Q: The target is small ribosomal subunit protein uS15 from Leptospira biflexa serovar Patoc: MITKEQKQQIIATFGSKPNDTGSAEVQIALLDSRIKDLTEHFKANKKDFHSRRGLIAMVNQRKSLLEYLKRSNLESYKKLIEKLGLRK

The starting antibody Fv, numbered sequentially along each chain, is: VH: QVQLVQSGAEVKKPGASVKVSCKASGYTSLLNIMHWVRQAPGQGLEWMGRIFFTWRVTKYAPRLQDRVTMTRDTSTSTVYMELSSLRSEDTAVYYCARTENTPQQYWGQGTTVTVSS VL: DVVMTQSPLSLPVTLGQPASISCKSSQSLDKKDINRFINWFQQRPGQSPRRLIYEVSNRDSGVPDRFSGSGSGTDFTLKISRVEAEDVGVYYCMQSNLLLGTFGQGTRLEIK

Co-folded model of the target and the binder:
Amino acid sequence: MITKEQKQQIIATFGSKPNDTGSAEVQIALLDSRIKDLTEHFKANKKDFHSRRGLIAMVNQRKSLLEYLKRSNLESYKKLIEKLGLRK
Amino acid sequence: QVQLVQSGAEVKKPGASVKVSCKASGYTSLLNIMHWVRQAPGQGLEWMGRIFFTWRVTKYAPRLQDRVTMTRDTSTSTVYMELSSLRSEDTAVYYCARTENTPQQYWGQGTTVTVSS
Amino acid sequence: DVVMTQSPLSLPVTLGQPASISCKSSQSLDKKDINRFINWFQQRPGQSPRRLIYEVSNRDSGVPDRFSGSGSGTDFTLKISRVEAEDVGVYYCMQSNLLLGTFGQGTRLEIK
Repeated sequence: MITKEQKQQIIATFGSKPNDTGSAEVQIALLDSRIKDLTEHFKANKKDFHSRRGLIAMVNQRKSLLEYLKRSNLESYKKLIEKLGLRK
Repeated sequence: QVQLVQSGAEVKKPGASVKVSCKASGYTSLLNIMHWVRQAPGQGLEWMGRIFFTWRVTKYAPRLQDRVTMTRDTSTSTVYMELSSLRSEDTAVYYCARTENTPQQYWGQGTTVTVSS
Repeated sequence: DVVMTQSPLSLPVTLGQPASISCKSSQSLDKKDINRFINWFQQRPGQSPRRLIYEVSNRDSGVPDRFSGSGSGTDFTLKISRVEAEDVGVYYCMQSNLLLGTFGQGTRLEIK
């Protein structure tokens, strides 16, 4: 779904450390983009039952990573939810 | 089969602002990066900045960051570039360009902005 | 703060012959920087630019295989193995570094 260029821009925008190959911030941003993209697909294809199950799973995955990030780096968590337009 | 359609040409006086729109049509993903590039008459390309459409997260060229603002409207799949405090040097063709999921990039047709007294 | 310098600025070429365009950066692009890759763009007369090459050597979708990119460090090259009439235009290299972009000044390719 995502190009190498897009991933590099996401890593540059949301990543924080060179020794973190898949930092929680980057993984959350990637999940958030897929959640938003699939949400638009569901609005156009309301009968797609498989997309609804996939959406729920990704929302739960994002929640788990956000809870981890909040525990491990609260300042990064706060910046990330602001950039993504999320509120808890 | 993405098309980027930009707003029409503009003539402005120095000190004014201009806002150029770039609307995506066809199949599109919300995860896209829209770049703005301008070209003064007879000159090369100048990168102005980019915006993540999904999050409205921006980065601007340092030369322009005090005067440029990029925004988007998710309901219309449109990105806007606004340049304030216009000078004659801002006379240029303004292009939007975006990256899709595949290794390809789409460009708008360009918007001519003329700044003259 | 990276400056990209192209040479030549004007490149007359005979149809069917090869062409080569050089792009040099003011800083080495091999350092760890996730946006240090080189792109090449083509702008035909009266048209919008289009990307030909991304990440030094990868052709964009629909770009003919006569176009190739190479390089490392500070020196990068775009090659056209056999120039065709449709290749007339201006070619730009571009560096992306930490989300910033910098274009070279352009190389005008013309048919002799």

A: All structures and binding effects here are predicted by computation, not measured.

Q: The first mutant combines heavy-chain H:W55Y and H:T102S with light-chain L:S96T. Only H:W55 has steady contacts, packing on target residues I10, F14, S33 and L84 and hydrogen-bonding to D32. Does this do anything to binding?

A: Yes, it slightly strengthens predicted binding, so this becomes the reference, the best design so far, on which further changes build. H:Y55 keeps F14, L84 and the D32 bond, adding K36 packing and a bond to the S33 backbone. The H:R50 bond to T13 and L:R51 salt bridge to E5 disappear. Tyrosine may suit this partly polar patch, but its contribution isn't isolated.

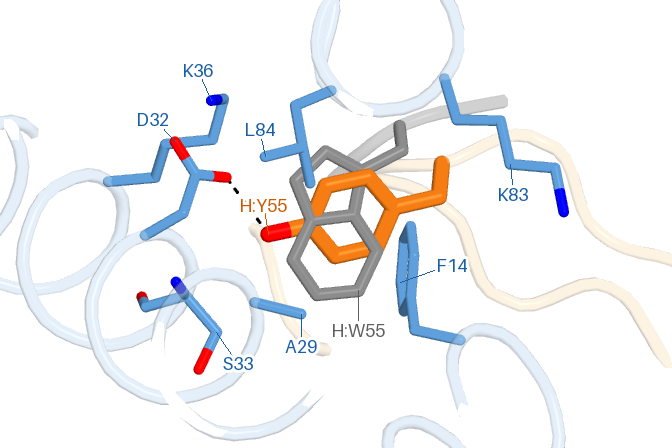
H:W55Y near F14, D32, S33, K36 and L84, with the old side chain gray, the new orange and target residues blue. Here and below, any dashes link polar atoms that lie close in one sampled model; a bond that most other predictions lack is treated as absent in the text.

Q: H:E100 sits against the target's like-charged E5. Verdict on H:E100K?

A: Neutral in the predictions, so the reference stays. Lysine only grazes T3. H:T99 and H:N101 gain hydrogen bonds to E5 and D37, while L:F37 leaves Q8. The repulsion apparently costs little.

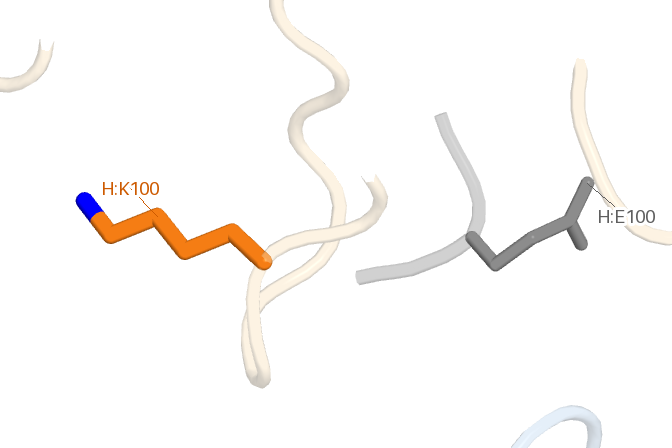
H:E100K, with the old binder overlaid on the new pose and no target residue close enough to draw.

Q: H:L30 rests on the target's E40. What happens if we go with H:L30T?

A: Predicted binding is roughly unchanged, and leucine stays. Threonine still packs on E40, suggesting this contact doesn't need a large hydrophobic group.

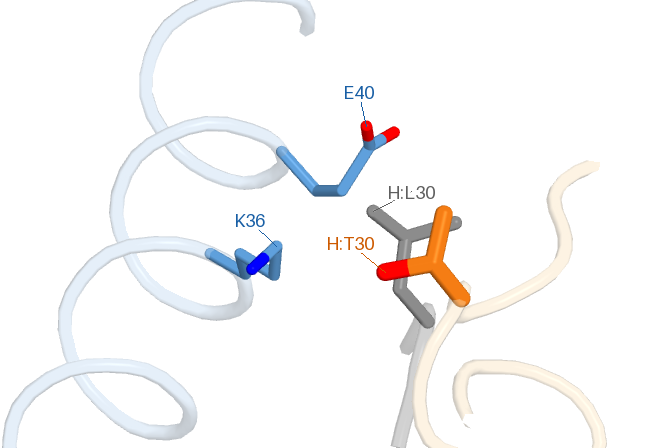
H:L30T beside target K36 and E40.

Q: H:L31 touches the target's I2, S33 and D37, its backbone bonding to Q6, while H:T54 brushes K36. Does H:L31S with H:T54R improve or worsen binding?

A: Neither; the pair is predicted to be neutral and isn't kept. Serine retains the Q6 bond and trades its packing for a D37 hydrogen bond. Arginine lies against K36 and forms a salt bridge with D37. Gains and losses may cancel.

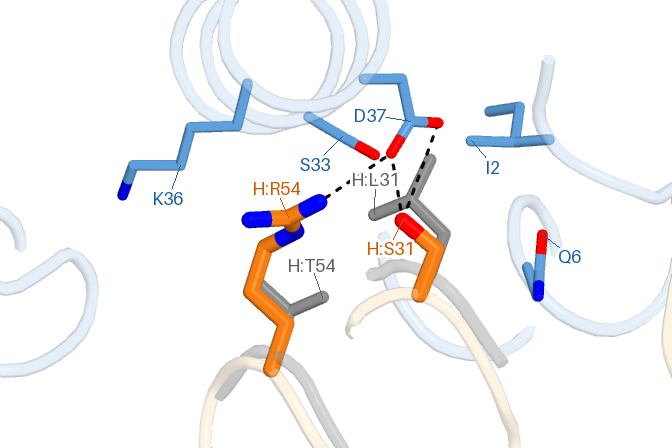
H:L31S and H:T54R with target I2, Q6, S33, K36 and D37.

Q: H:V57 contacts the target's T13, and L:G101 has no steady partner. Is binding enhanced by H:V57L with L:G101Y?

A: No, modelled binding is essentially unaltered, so the reference stands. Leucine keeps T13, and tyrosine hydrogen-bonds to Q9. H:Y55 loses its S33 backbone bond, perhaps offsetting that gain.

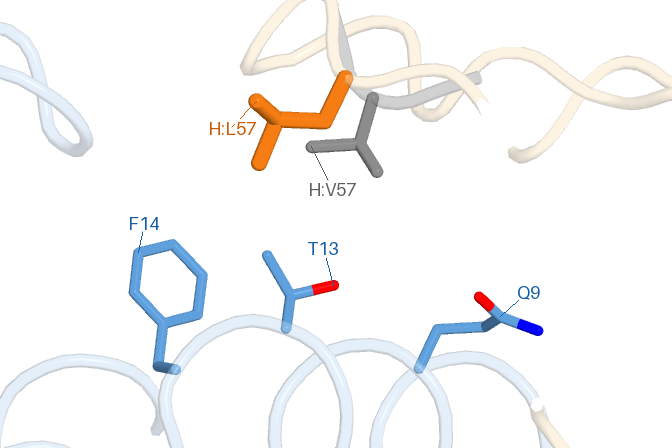
H:V57L near target Q9, T13 and F14.

Q: H:Y55 holds the target patch around F14 and D32, L:F37 touches E5 and Q8, and L:L98 touches Q8 and A12. Do H:Y55N, L:F37H and L:L98Y together affect binding?

A: Yes, they greatly weaken predicted binding and are dropped. No reliable pose emerges. Removing the ring at H:55 plausibly costs important packing, but either light-chain change could also be responsible.

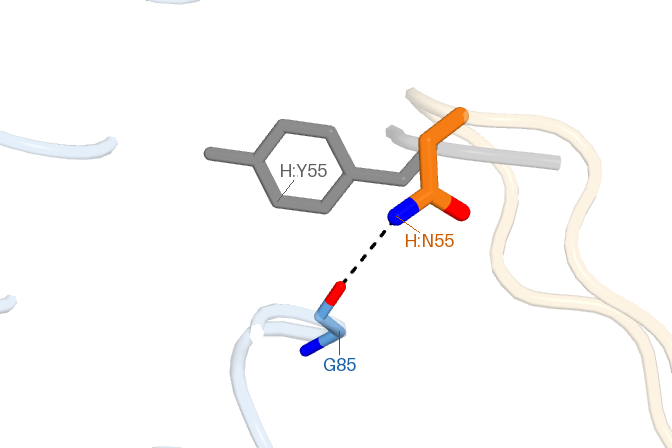
H:Y55N with target G85, the old binder overlaid on the new pose.

Q: H:L31 still packs on the target's I2, S33 and D37, while L:R36 makes no lasting contact. Verdict on H:L31N with L:R36Q?

A: Slightly beneficial by prediction, and both enter the reference. Asparagine keeps I2, S33 and the backbone bond to Q6, and adds a hydrogen bond to the S33 backbone. L:Q36 finds no steady partner, so that added bond is the likelier explanation, though the changes aren't separated.

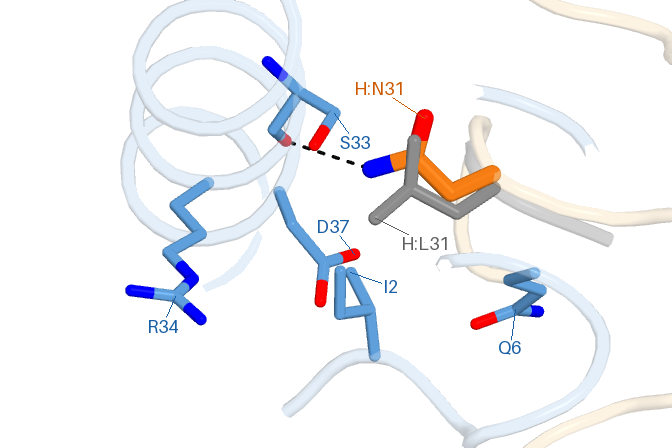
H:L31N among target I2, Q6, S33, R34 and D37.

Q: H:N31 has those contacts, and H:N101 skims the target's M1, T3 and Q6. What happens with H:N31H plus H:N101V?

A: Predicted binding gets weaker, so both asparagines stay. Histidine preserves the contacts and adds K36 and D37, while valine has no steady contact. H:Y55 loses its S33 backbone bond. The ring may crowd this site, or losing polarity at H:101 may matter.

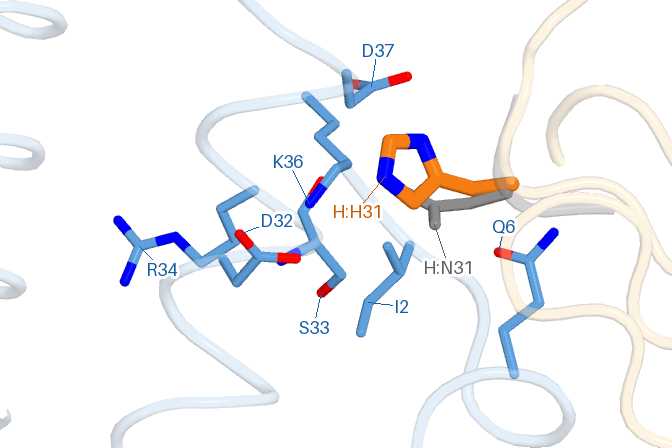
H:N31H among target I2, Q6, S33, K36 and D37.

Q: H:T54 now leans on the target's K36. Can you tell me whether H:T54R alone improves or worsens binding?

A: It improves predicted binding and joins the reference. Arginine keeps K36 and forms salt bridges with D37 and E40, although H:N31 loses I2. Its long, positive side chain probably suits these acids, which lie a helical turn apart. Alongside H:L31S it bridges only to D37, so its benefit may depend on the residue at H:31.

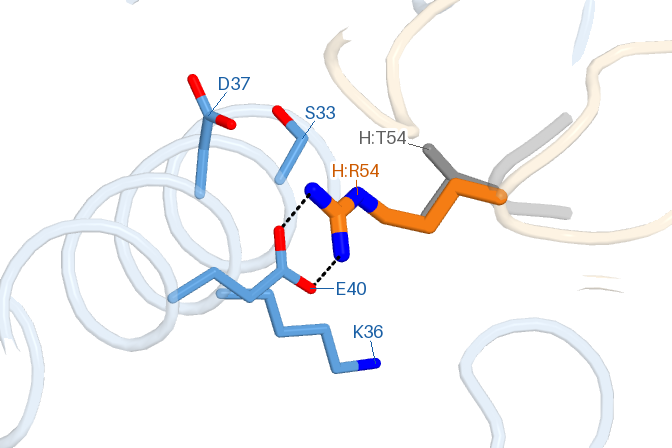
H:T54R with target S33, K36, D37 and E40.

Q: H:S29 hydrogen-bonds to the target's D37, H:I33 packs on Q9, and L:F37 on Q8. Is binding enhanced by combining H:S29D, H:I33K and L:F37Y?

A: No, it is predicted to be greatly diminished, and none is kept. The binder can't be placed with confidence. Aspartate might repel D37, and lysine might bury a charge, but the individual effects are unknown.

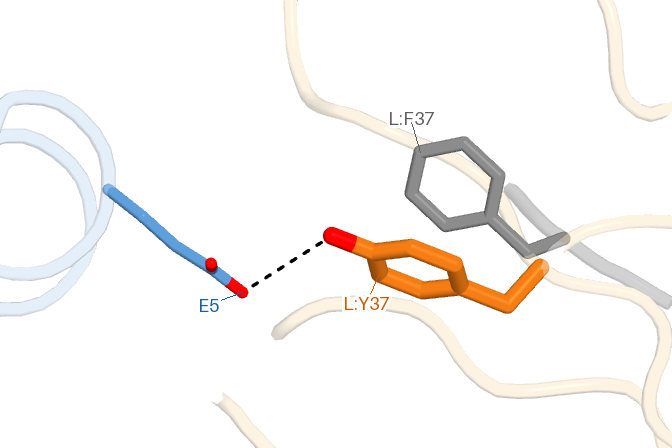
L:F37Y with target E5, the old binder overlaid on the new pose.

Q: H:N31 bonds to the target's Q6 and S33 backbone, while H:I33 rests on Q9. Does H:N31S with H:I33T do anything to binding?

A: Yes, it sharply weakens computed binding, so the reference holds. Serine keeps Q6 but bonds to D37 instead of S33, and H:S29 switches from D37 to E40. Threonine replaces the Q9 packing with a hydrogen bond. These small polar groups may compensate poorly for the lost fit, though either change could dominate.

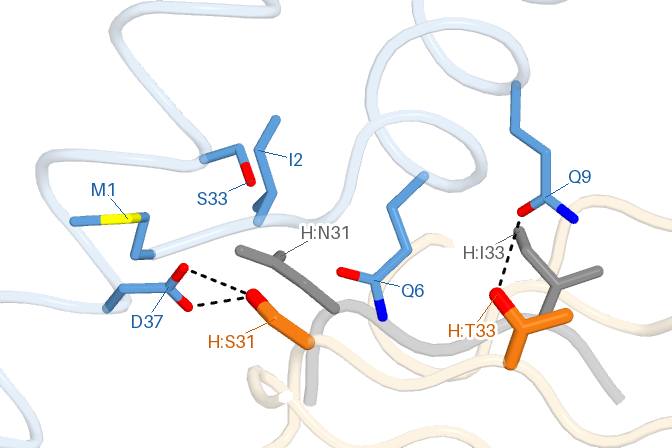
H:N31S and H:I33T near target Q6, Q9, S33 and D37.

Q: H:E100 now grazes the target's T3, E5 and Q6, L:N35 brushes Q8 and N19, and L:L99 packs on A12. Verdict on H:E100H, L:N35D and L:L99F together?

A: Predicted neutral, and not carried forward. Histidine packs on E5 and aspartate on Q8, each also bonding through its backbone. Phenylalanine spreads across E5, Q8, Q9 and A12, while L:F37 loses Q8. The contacts don't explain why this broader coverage brings no gain.

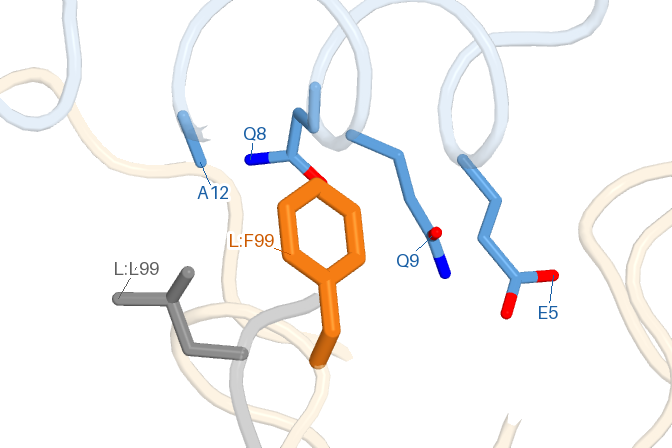
L:L99F with target E5, Q8, Q9 and A12, the old binder overlaid on the new pose.

Q: H:F52 sits against the target's I10. What happens if we go with H:F52L?

A: Nothing really; expected binding is about the same, and phenylalanine stays. Leucine packs on Q9, which H:I33 releases. H:R54 loses its D37 salt bridge, while H:N101 gains a hydrogen bond there. Neighbors seem able to compensate.

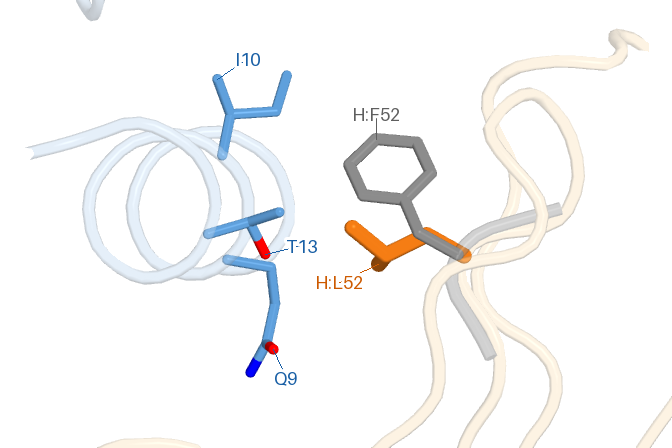
H:F52L beside target Q9, I10 and T13.

Q: H:N31 still bonds to the target's Q6 and S33 backbone. Does H:N31Q improve or worsen binding?

A: It greatly worsens predicted binding and is discarded. Glutamine keeps both bonds, adds another to S33, and packs on S33 and D37. However, H:S29 and H:R54 lose their D37 interactions, and H:L30 swaps E40 packing for a backbone bond. The extra methylene may displace the loop. The lost salt bridge alone is an unlikely explanation, since H:F52L loses it too.

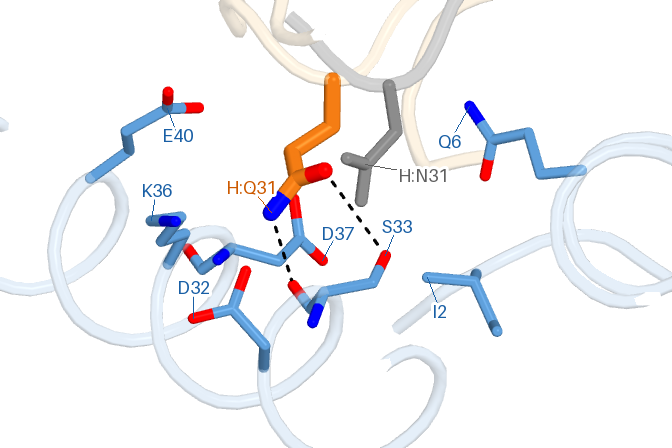
H:N31Q among target Q6, S33, D37 and E40.

Q: H:Y27 has no stable target contact. Is binding enhanced by H:Y27H?

A: No, it is essentially unaltered in the predictions, and tyrosine stays. Histidine also lacks a steady partner, probably explaining the tolerance. New backbone bonds from L:D33 to N19 and L:L98 to Q9 bring no evident benefit.

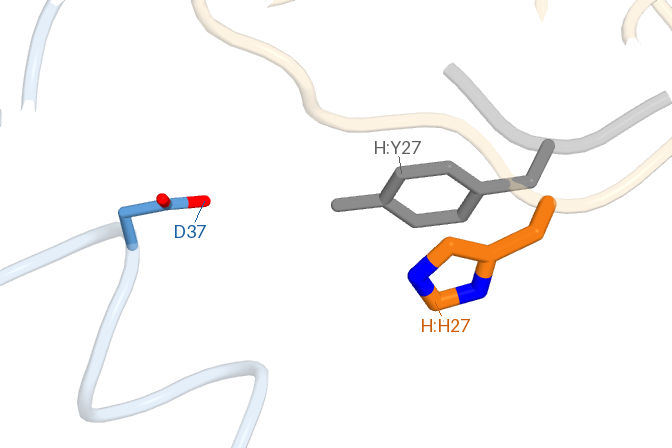
H:Y27H with target D37.

Q: Which design is best overall?

A: The reference carrying H:L31N, H:T54R, H:W55Y, H:T102S, L:R36Q and L:S96T. Its predicted binding is far better than the starting design's, with moderate confidence in the interface. Its sequence is: VH: QVQLVQSGAEVKKPGASVKVSCKASGYTSLNNIMHWVRQAPGQGLEWMGRIFFRYRVTKYAPRLQDRVTMTRDTSTSTVYMELSSLRSEDTAVYYCARTENSPQQYWGQGTTVTVSS VL: DVVMTQSPLSLPVTLGQPASISCKSSQSLDKKDINQFINWFQQRPGQSPRRLIYEVSNRDSGVPDRFSGSGSGTDFTLKISRVEAEDVGVYYCMQTNLLLGTFGQGTRLEIK

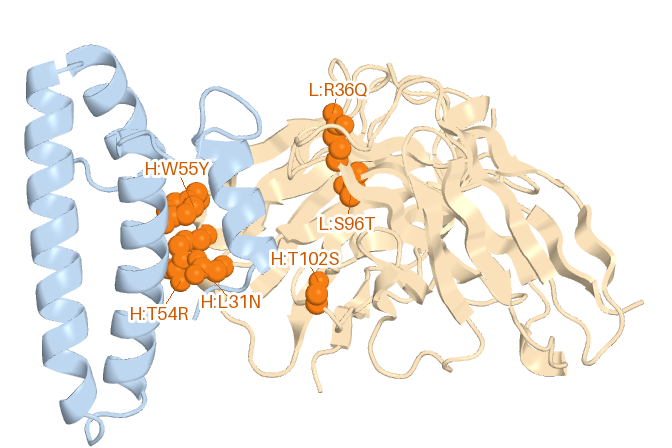
The final complex, with the target pale blue, the binder pale orange and side chains that differ from the start as orange spheres.

Q: What does this target want from a binder?

A: The predictions favor a close fit between the first two heavy-chain binding loops and the target helix spanning D32 to E40. That means a long, positive side chain at H:54 for D37 and E40, and an aromatic hydrogen-bond donor at H:55 for F14, L84 and D32. At H:31 they favor compact asparagine, which reaches the S33 backbone while leaving H:S29 bonded to D37.

Supporting contacts come from hydrophobic side chains, with H:I33 on Q9, H:F52 on I10, L:F37 on Q8 and L:L99 on A12, plus a salt bridge from L:E55 to K4.

The predictions argue against glutamine at H:31. With less certainty, because the changes come in groups, they also discourage serine or histidine there, losing the H:55 ring, an acid at H:29, and polar or charged residues at H:33. Extra contacts alone are a poor guide, especially when they unsettle the neighbors around D37.